The target is a dienelactone hydrolase domain-containing protein from Gammaproteobacteria.

Target sequence: MKNMDVTYSDGEQKLIGRLFYNDKIMQRQPAILLLPAFEGRSRFLLDYAAKLADQGYVTFAVDMYGDAKVAQTIDECMTLLKPFLADRALVRKRAVLAYQALLQQQSVDADKIGAVGFCFGGMCALELARSGENLKAGITMHGVLAKSQLPTHPFKTKLLILHGYQDPQVPHDQLSAFAKEMSNIDANDWIFTFFGDAKHSFTDPATGSFDPEKEKAMGREYNPVVAARCFQYALDFFGAKIK

Starting binder: MKSDKELDKIYDEGLKKFVKKLVKNYDGFDDVEEVFVVVSKNMKKRKKKFKKQLKVLSDDDDKEAIDFLEFMMLMQMDEDDVEKVKKKLKKRKK

The two are predicted to dock like this:
Amino acid sequence: MKNMDVTYSDGEQKLIGRLFYNDKIMQRQPAILLLPAFEGRSRFLLDYAAKLADQGYVTFAVDMYGDAKVAQTIDECMTLLKPFLADRALVRKRAVLAYQALLQQQSVDADKIGAVGFCFGGMCALELARSGENLKAGITMHGVLAKSQLPTHPFKTKLLILHGYQDPQVPHDQLSAFAKEMSNIDANDWIFTFFGDAKHSFTDPATGSFDPEKEKAMGREYNPVVAARCFQYALDFFGAKIK
Amino acid sequence: MKSDKELDKIYDEGLKKFVKKLVKNYDGFDDVEEVFVVVSKNMKKRKKKFKKQLKVLSDDDDKEAIDFLEFMMLMQMDEDDVEKVKKKLKKRKK
Repeated sequence: MKNMDVTYSDGEQKLIGRLFYNDKIMQRQPAILLLPAFEGRSRFLLDYAAKLADQGYVTFAVDMYGDAKVAQTIDECMTLLKPFLADRALVRKRAVLAYQALLQQQSVDADKIGAVGFCFGGMCALELARSGENLKAGITMHGVLAKSQLPTHPFKTKLLILHGYQDPQVPHDQLSAFAKEMSNIDANDWIFTFFGDAKHSFTDPATGSFDPEKEKAMGREYNPVVAARCFQYALDFFGAKIK
Repeated sequence: MKSDKELDKIYDEGLKKFVKKLVKNYDGFDDVEEVFVVVSKNMKKRKKKFKKQLKVLSDDDDKEAIDFLEFMMLMQMDEDDVEKVKKKLKKRKK
């Protein structure tokens, strides 16, 4: 397993993704973008990217904030994320730029690109799916499902939505609104899964380590059983859709 | 532990910060105070849940609680919410 930083830009903002690949495979491989939660291109994101790369993918841990910035406190997470929450066009632009950077890698099969996003990264993955780019498969894990204010272009992406039913960051009326959105567009292979006991950030074992009180108020709680199940669901879904 | 009245004040301040971001970033919103009134009515069902989340937080810094609330509102904002507010603003001007 090899990894390297891949630098690209949004105007003057330098963006630094981390690519994971097997340098002993000569043929182009299916590839997966990993879109970060609100802390940025964290150890969690890198570890998840490496685990998927071990399963026969080229993986790319995306840098949404720039300069591979990773928040060190809950307050910094919130400060870094607020401009993106207030500007859906910035979210879509940076997700598309990351997709384009991955397409430039020699080891990647351009027709076999997937994405998985965690929390905020779920919004990013969904904006990429709505962008009209040739994203074959998208997975959200405790993702932000709020409907986009931007136009939805021809929708090519097969979706797996892995959602904690007890997640207070996504109001239940947005769950039905998301299903209506998918039904109203020509999305023809999408799955919505509820985990009845799971909350927000259920995949990340570091949940609670910044500030247990604020993270509890945010509805963040690690669930190791659900986390393991979601990794297997992701393998099955990507294996069916892009391998 | 903050009183219900203190939580209402924090909620209103967080909501006003959120409304200012809507006015700044979306066409069709001109008057912060008018938008605040409409958004406040639309958010009634979510207000109880937001106050419950605020009760979990430490009482040490109202600014942090206000920023937290603004952040949570931004996380939940979607196209349907924006369009509902725009529709109600048009009715108020008739």

Every structure and outcome here is a computational prediction, and none has been measured in an experiment.

The first variant is L74K, and predicted binding is sharply reduced. Leu74, in the binder's third helix, rests against target Leu85. With lysine there, the binder cannot be placed with confidence, so its new contacts are unknown. A charged side chain probably suits this hydrophobic spot poorly.

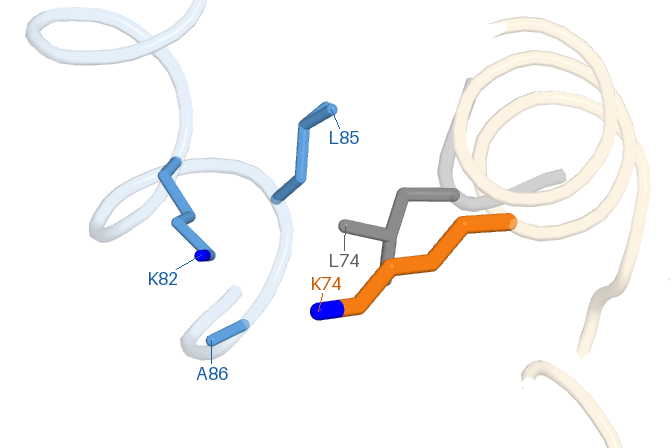
L74K near target Lys82, Leu85 and Ala86, with the old side chain in gray, the new one in orange and target residues in blue. Here and below, any dashes link polar atoms that lie close in one sampled model; the text counts only contacts that most of the models share.

With N25K, predicted binding is essentially unchanged. Asn25, in the binder's first helix, only grazes target Ala86, whereas lysine hydrogen-bonds to that residue's backbone. The bond brings no evident benefit, and the starting design remains the parent sequence.

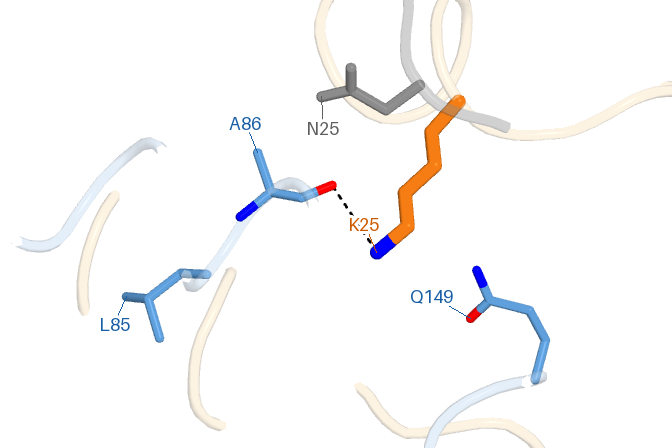
N25K with target Leu85, Ala86 and Gln149.

Q53Y/S58K/D78M makes the modelled interface deteriorate badly. In the binder's second helix, Gln53 loses its hydrogen bond to the backbone of target Ala217, and position 58 loses its backbone bond to target Glu213. Loop residue Asp78 lay against target Ala146 and Lys147 and hydrogen-bonded to Gln174; methionine instead leans on Asp173 and Gln174 without that bond. Any of these losses could matter.

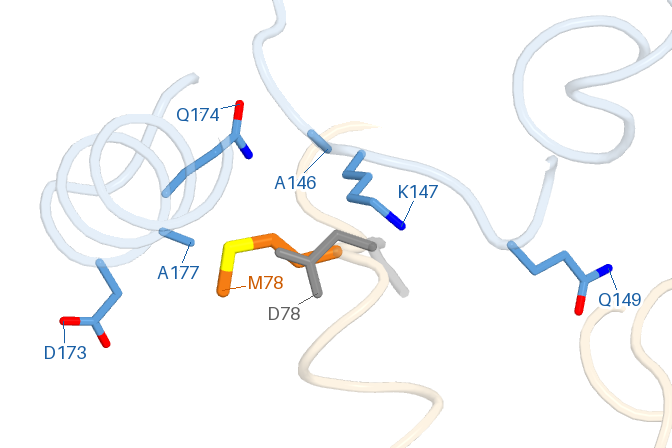
D78M among target Ala146, Lys147, Gln149, Asp173, Gln174 and Ala177.

For E79I, the modelled interface improves. At the start of the binder's fourth helix, both residues make a backbone-to-backbone hydrogen bond with target Lys147 and lie against Lys147 and Gln149. These contacts do not explain the gain, though an uncharged side chain may cost less to shield from water. Elsewhere, binder Val56 gains contact with target Glu213, and binder Leu57 with target Met218. This variant becomes the parent sequence.

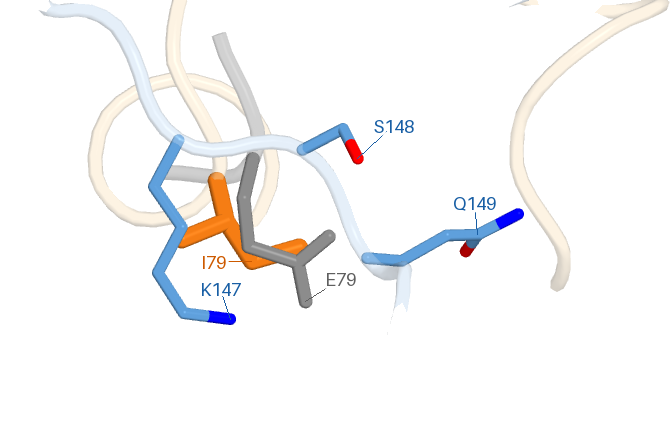
E79I beside target Lys147, Ser148 and Gln149.

Predicted binding is reduced by D60Q. In the parent sequence, binder loop residue Asp60 forms a salt bridge with target Lys214, while neutral glutamine finds no lasting partner. The contacts just gained by binder Val56 and Leu57 also disappear. The negative charge probably helps seat this part of the binder, and Asp60 stays.

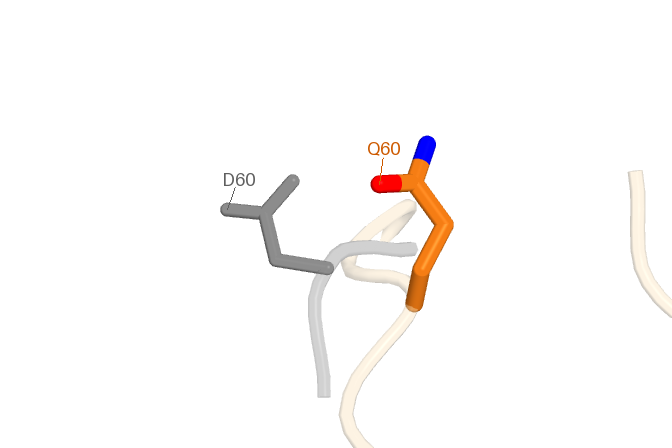
D60Q, with the old binder laid onto the new pose and no target residue near enough to draw.

Next comes D67E/F68Y/M72K/R92K, for which the modelled interface deteriorates steeply. Binder position 67 stays negative beside target Asp75, and Tyr68 keeps the phenylalanine's contacts with target Met78 and Met218. Lys72 only brushes target Pro168 and Gln169, where methionine rested on Gln169, and binder position 92 stays off the interface. The contacts change too little to explain the loss, although burying a new hydroxyl or charge could be costly.

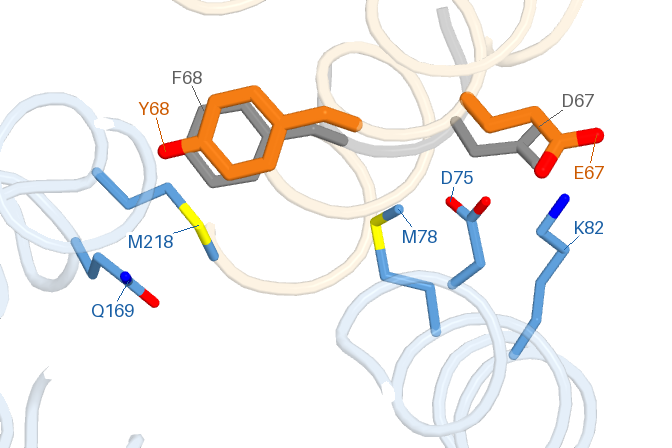
F68Y and D67E with target Asp75, Met78, Lys82, Gln169 and Met218.

K21R/K49Y/V56F/L74M leaves predicted binding greatly reduced. Arg21 gives up the lysine's contact with target Ala86 and remains near the like-charged Lys82. Phe56 touches target Lys216 and Ala217, where valine touched Glu213 and Ala217. Met74 keeps target Leu85 and adds Lys82, while binder position 49 has no stable partner either way. Binder Asn25 and Gln53 also lose hydrogen bonds to the target backbone. No single swap can be blamed.

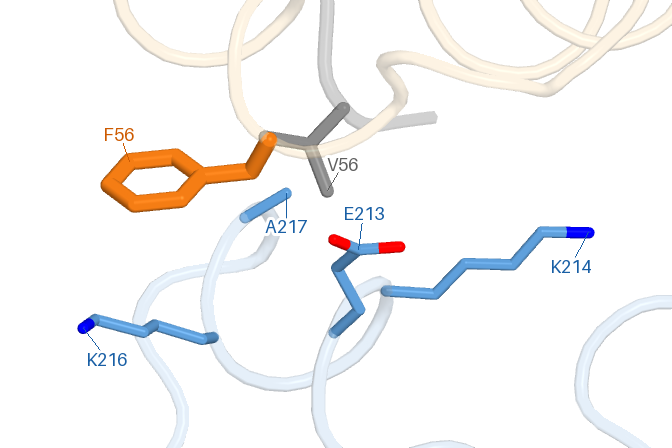
V56F near target Glu213, Lys214, Lys216 and Ala217.

Under M72V, predicted binding is about unchanged. The shorter valine no longer reaches target Gln169, which suggests that the methionine's contact contributes little. The parent sequence keeps Met72.

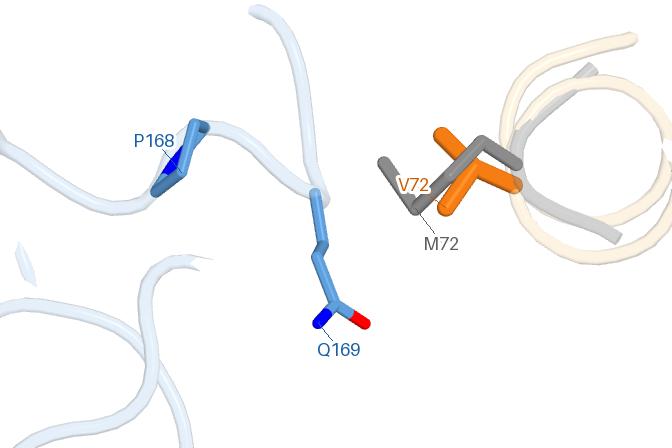
M72V with target Pro168 and Gln169.

The modelled interface deteriorates with K17R/V56Y/L57M. Arg17 preserves the positive charge near target Lys82. Tyr56 keeps target Ala217 but loses Glu213, and Met57 holds target Lys214 while trading Met218 for Ala217. An aromatic ring at binder position 56 has again accompanied a loss, perhaps through crowding, but neither variant isolates it.

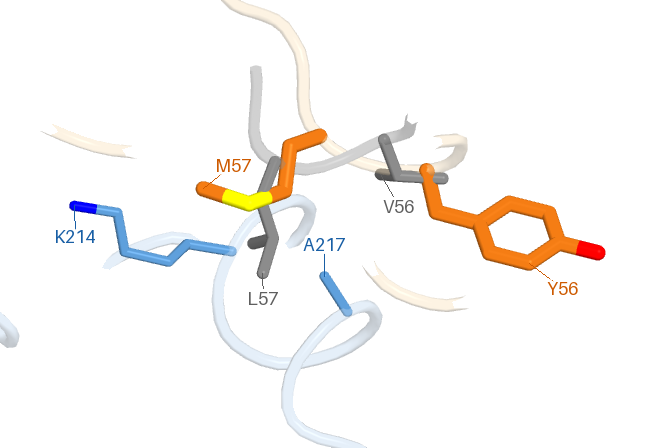
L57M and V56Y near target Lys214 and Ala217, with the old binder laid onto the new pose.

D27S leaves predicted binding effectively unchanged. Binder loop residue Asp27 only skims target Gln149, and serine makes no consistent contact. The position appears peripheral, and the swap is not kept.

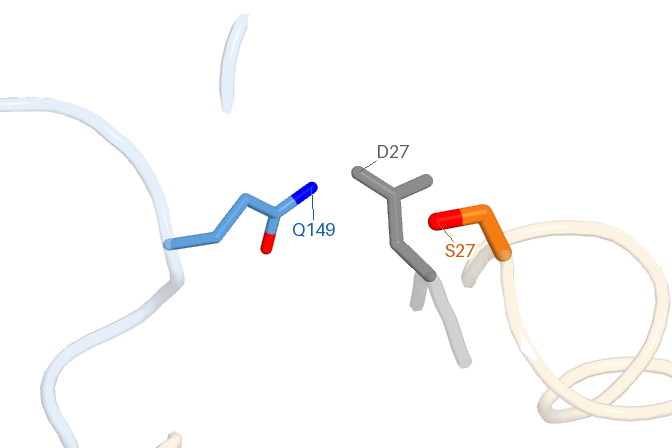
D27S with target Gln149.

In G14A/F50M/A65G/I79E, the modelled interface deteriorates severely. Binder positions 14, 50 and 65 have no sustained target contact before or after. The restored Glu79 keeps the backbone bond to target Lys147 and forms a salt bridge with it, but loses the isoleucine's packing against Lys147 and Gln149. This reverses a helpful swap, and the others may disturb the binder's own fold, since glycine, for example, tends to weaken helices.

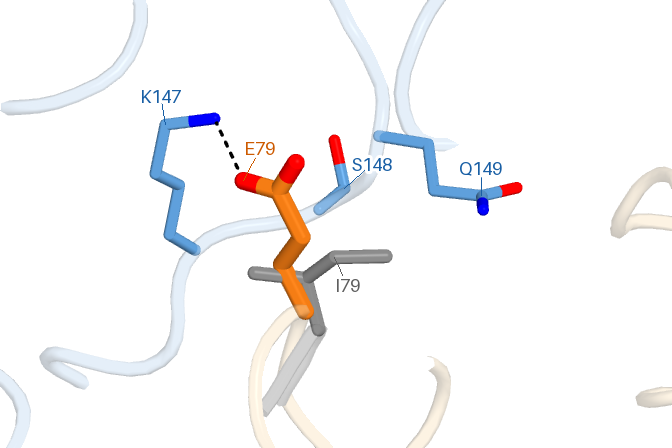
I79E beside target Lys147, Ser148 and Gln149.

Predicted binding is much reduced for K21Q/L57N/Q76L. Gln21 stays against target Ala86 and removes a positive charge near Lys82. Asn57, however, scarcely reaches target Lys214 and Ala217, where leucine packed against Lys214 and Met218. Leu76 retains target Pro171 but loses the glutamine's hydrogen bond to the Pro168 backbone, along with its own backbone bond to Gln174. Lost packing and lost hydrogen bonds are both plausible causes.

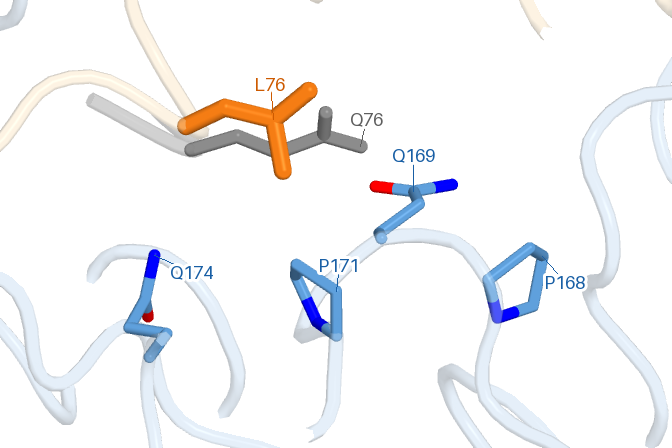
Q76L among target Pro168, Gln169, Pro171 and Gln174.

With Y26E/E33D/L57F/I79S, the modelled interface deteriorates strongly. Glu26 replaces the tyrosine's packing on target Gln149 with a hydrogen bond, and binder position 33 remains away from the target. Phe57 keeps target Lys214 but not Met218. Ser79 retains the backbone bond to target Lys147 and the contact with Gln149, and exchanges packing on Lys147 for a hydrogen bond to the Ser148 backbone. These mixed changes identify no clear cause.

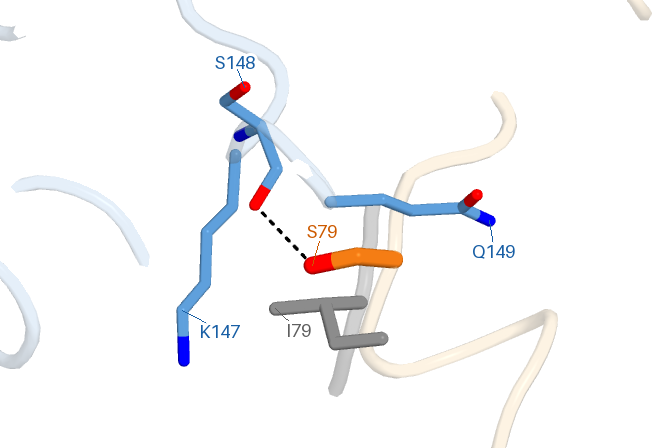
I79S beside target Lys147, Ser148 and Gln149.

M72Q gives practically unchanged predicted binding. Glutamine makes only glancing contact with target Pro168 and Gln169, in place of the methionine's packing on Gln169. Together with the valine variant, this suggests that binder position 72 tolerates quite different neutral side chains. Met72 stays.

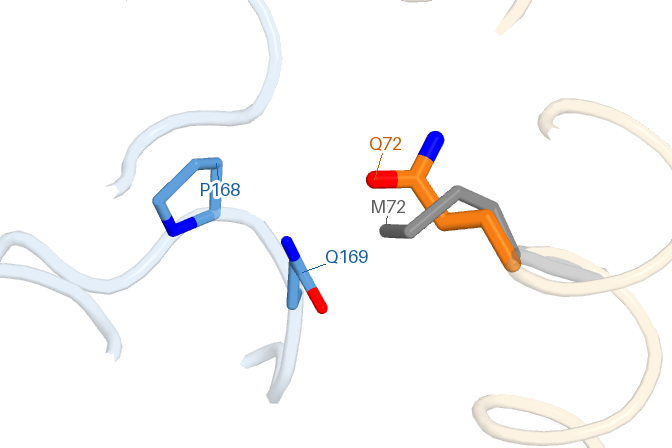
M72Q with target Pro168 and Gln169.

For Q53M/L57F/D59K, predicted binding is improved. Met53 gives up the hydrogen bond to the backbone of target Ala217 and lightly touches Pro168 and Ala217. Phe57 this time keeps both of the leucine's partners, target Lys214 and Met218. Lys59 forms a salt bridge with target Glu213, where aspartate had no regular contact. The charge reversal is an appealing explanation, but it is not tested alone. All three swaps enter the parent sequence.

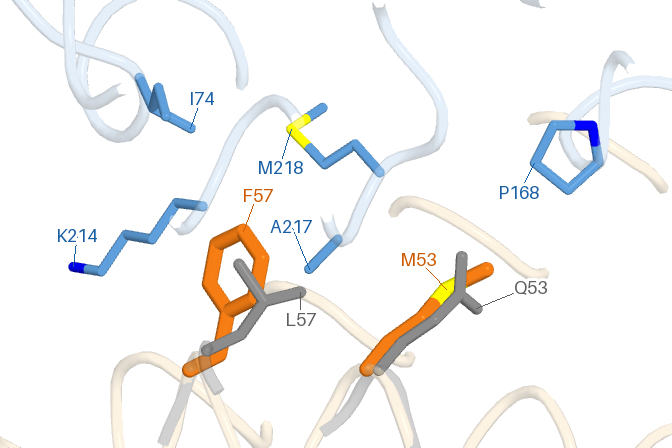
L57F and Q53M with target Ile74, Pro168, Lys214, Ala217 and Met218.

The modelled interface improves with K21R/M77F/I79S/V82L. Arg21 grazes target Lys82, as lysine did, and also Ala86. Phe77 drops the methionine's faint contacts with target Ala146 and Gln174, while Leu82 just reaches target Gln149, which valine did not. Ser79 keeps the backbone bond to target Lys147 and the Gln149 contact, and replaces packing on Lys147 and Ser148 with a hydrogen bond to the Ser148 backbone. Binder Asp67 and Phe71 also gain contacts with target Lys82. Since K21R and I79S both appeared in poorer variants, their company seems to matter. All four swaps are carried forward.

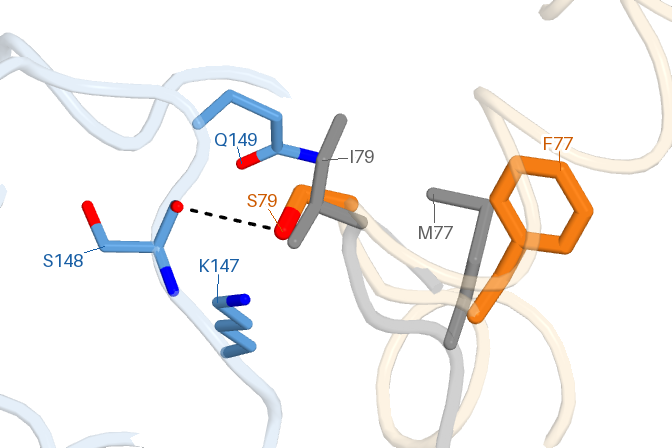
I79S and M77F with target Lys147, Ser148 and Gln149.

K45N/D67T/M75I/D78Q results in reduced predicted binding. Asn45 loses the lysine's salt bridge with target Asp173. Thr67 removes a negative charge near target Asp75, but loses the backbone bond to Lys82 and only skims Met78. Ile75 keeps the methionine's partners, target Leu85 and Val144. Gln78 lies against target Ala146 and Gln174 without the aspartate's hydrogen bonds to Gln174 and the Lys147 backbone. The lost polar contacts probably outweigh any relief of repulsion, and the parent sequence stands.

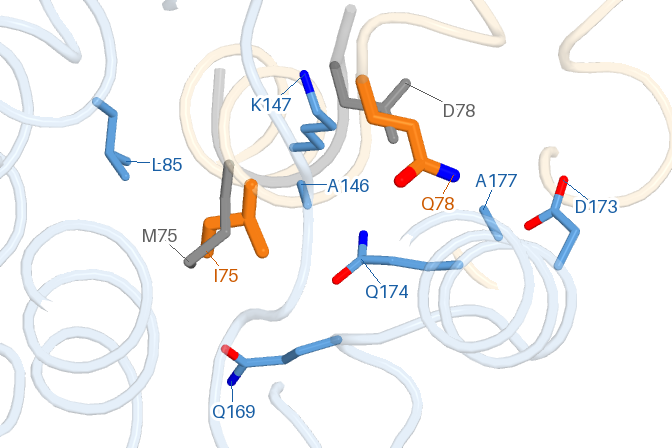
D78Q and M75I with target Leu85, Ala146, Lys147, Gln169, Asp173, Gln174 and Ala177.

With V56N/K59V/D67F, the modelled interface deteriorates heavily. Asn56 hardly reaches target Ala217, whereas valine sat against Glu213, Lys214 and Ala217, and Val59 cannot keep the salt bridge with Glu213. Phe67 sheds the negative charge, retains the backbone bond to target Lys82 and spreads over Asp75, Met78, Thr79 and Lys82. That extra contact does not rescue the variant, in which binder Gln76 also loses hydrogen bonds to target Gln169 and Gln174.

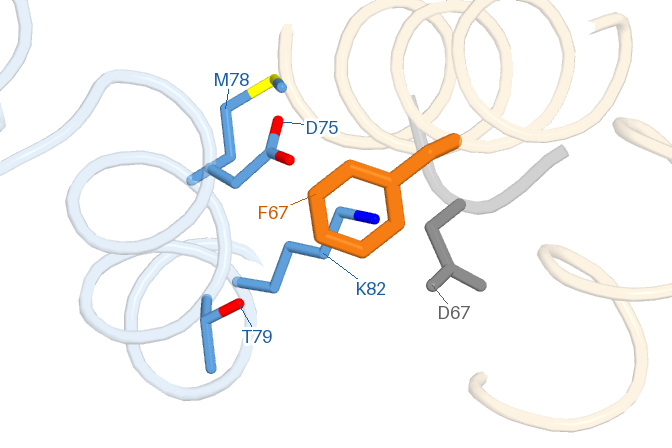
D67F against target Asp75, Met78, Thr79 and Lys82.

The best design overall is the one produced by K21R/M77F/I79S/V82L, and it differs from the start by K21R/Q53M/L57F/D59K/M77F/E79S/V82L. Its interface is modelled with confidence, and its predicted binding is greatly improved over the starting design.

Final binder: MKSDKELDKIYDEGLKKFVKRLVKNYDGFDDVEEVFVVVSKNMKKRKKKFKKMLKVFSKDDDKEAIDFLEFMMLMQFDSDDLEKVKKKLKKRKK

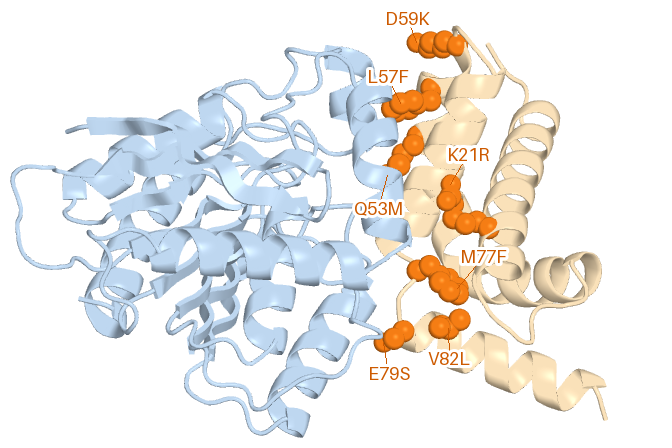
The whole final complex, with the target in pale blue, the binder in pale orange and side chains that differ from the start as orange spheres.

The predictions favor a hydrophobic face on the binder's third helix, with Phe68, Phe71, Leu74 and Met75 covering target Met78, Leu81, Leu85, Val144 and Met218. On the second helix, they favor compact Val56 and a large nonpolar residue at 57, against target Glu213, Lys214, Ala217 and Met218. Around these contacts, the preferred design pairs opposite charges: binder Lys45 with target Asp173, binder Lys59 with target Glu213, binder Asp60 and Glu64 with target Lys214, binder Glu70 with target Lys82, and binder Asp80 with target Lys147.

Binder Gln76 and Asp78 supply hydrogen bonds to target Gln174 and nearby loop backbone. At binder position 79, the predictions favor an uncharged residue, isoleucine or in the right company serine, whose backbone pairs with target Lys147. Binder positions 25, 27 and 72 tolerate the single swaps tried.

The clearest things to avoid are lysine at binder position 74 and loss of the negative charge at 60. Aromatic or polar residues at 56, asparagine at 57, and replacement of Gln76 or Asp78 also accompany poorer predictions, though only in combination with other swaps.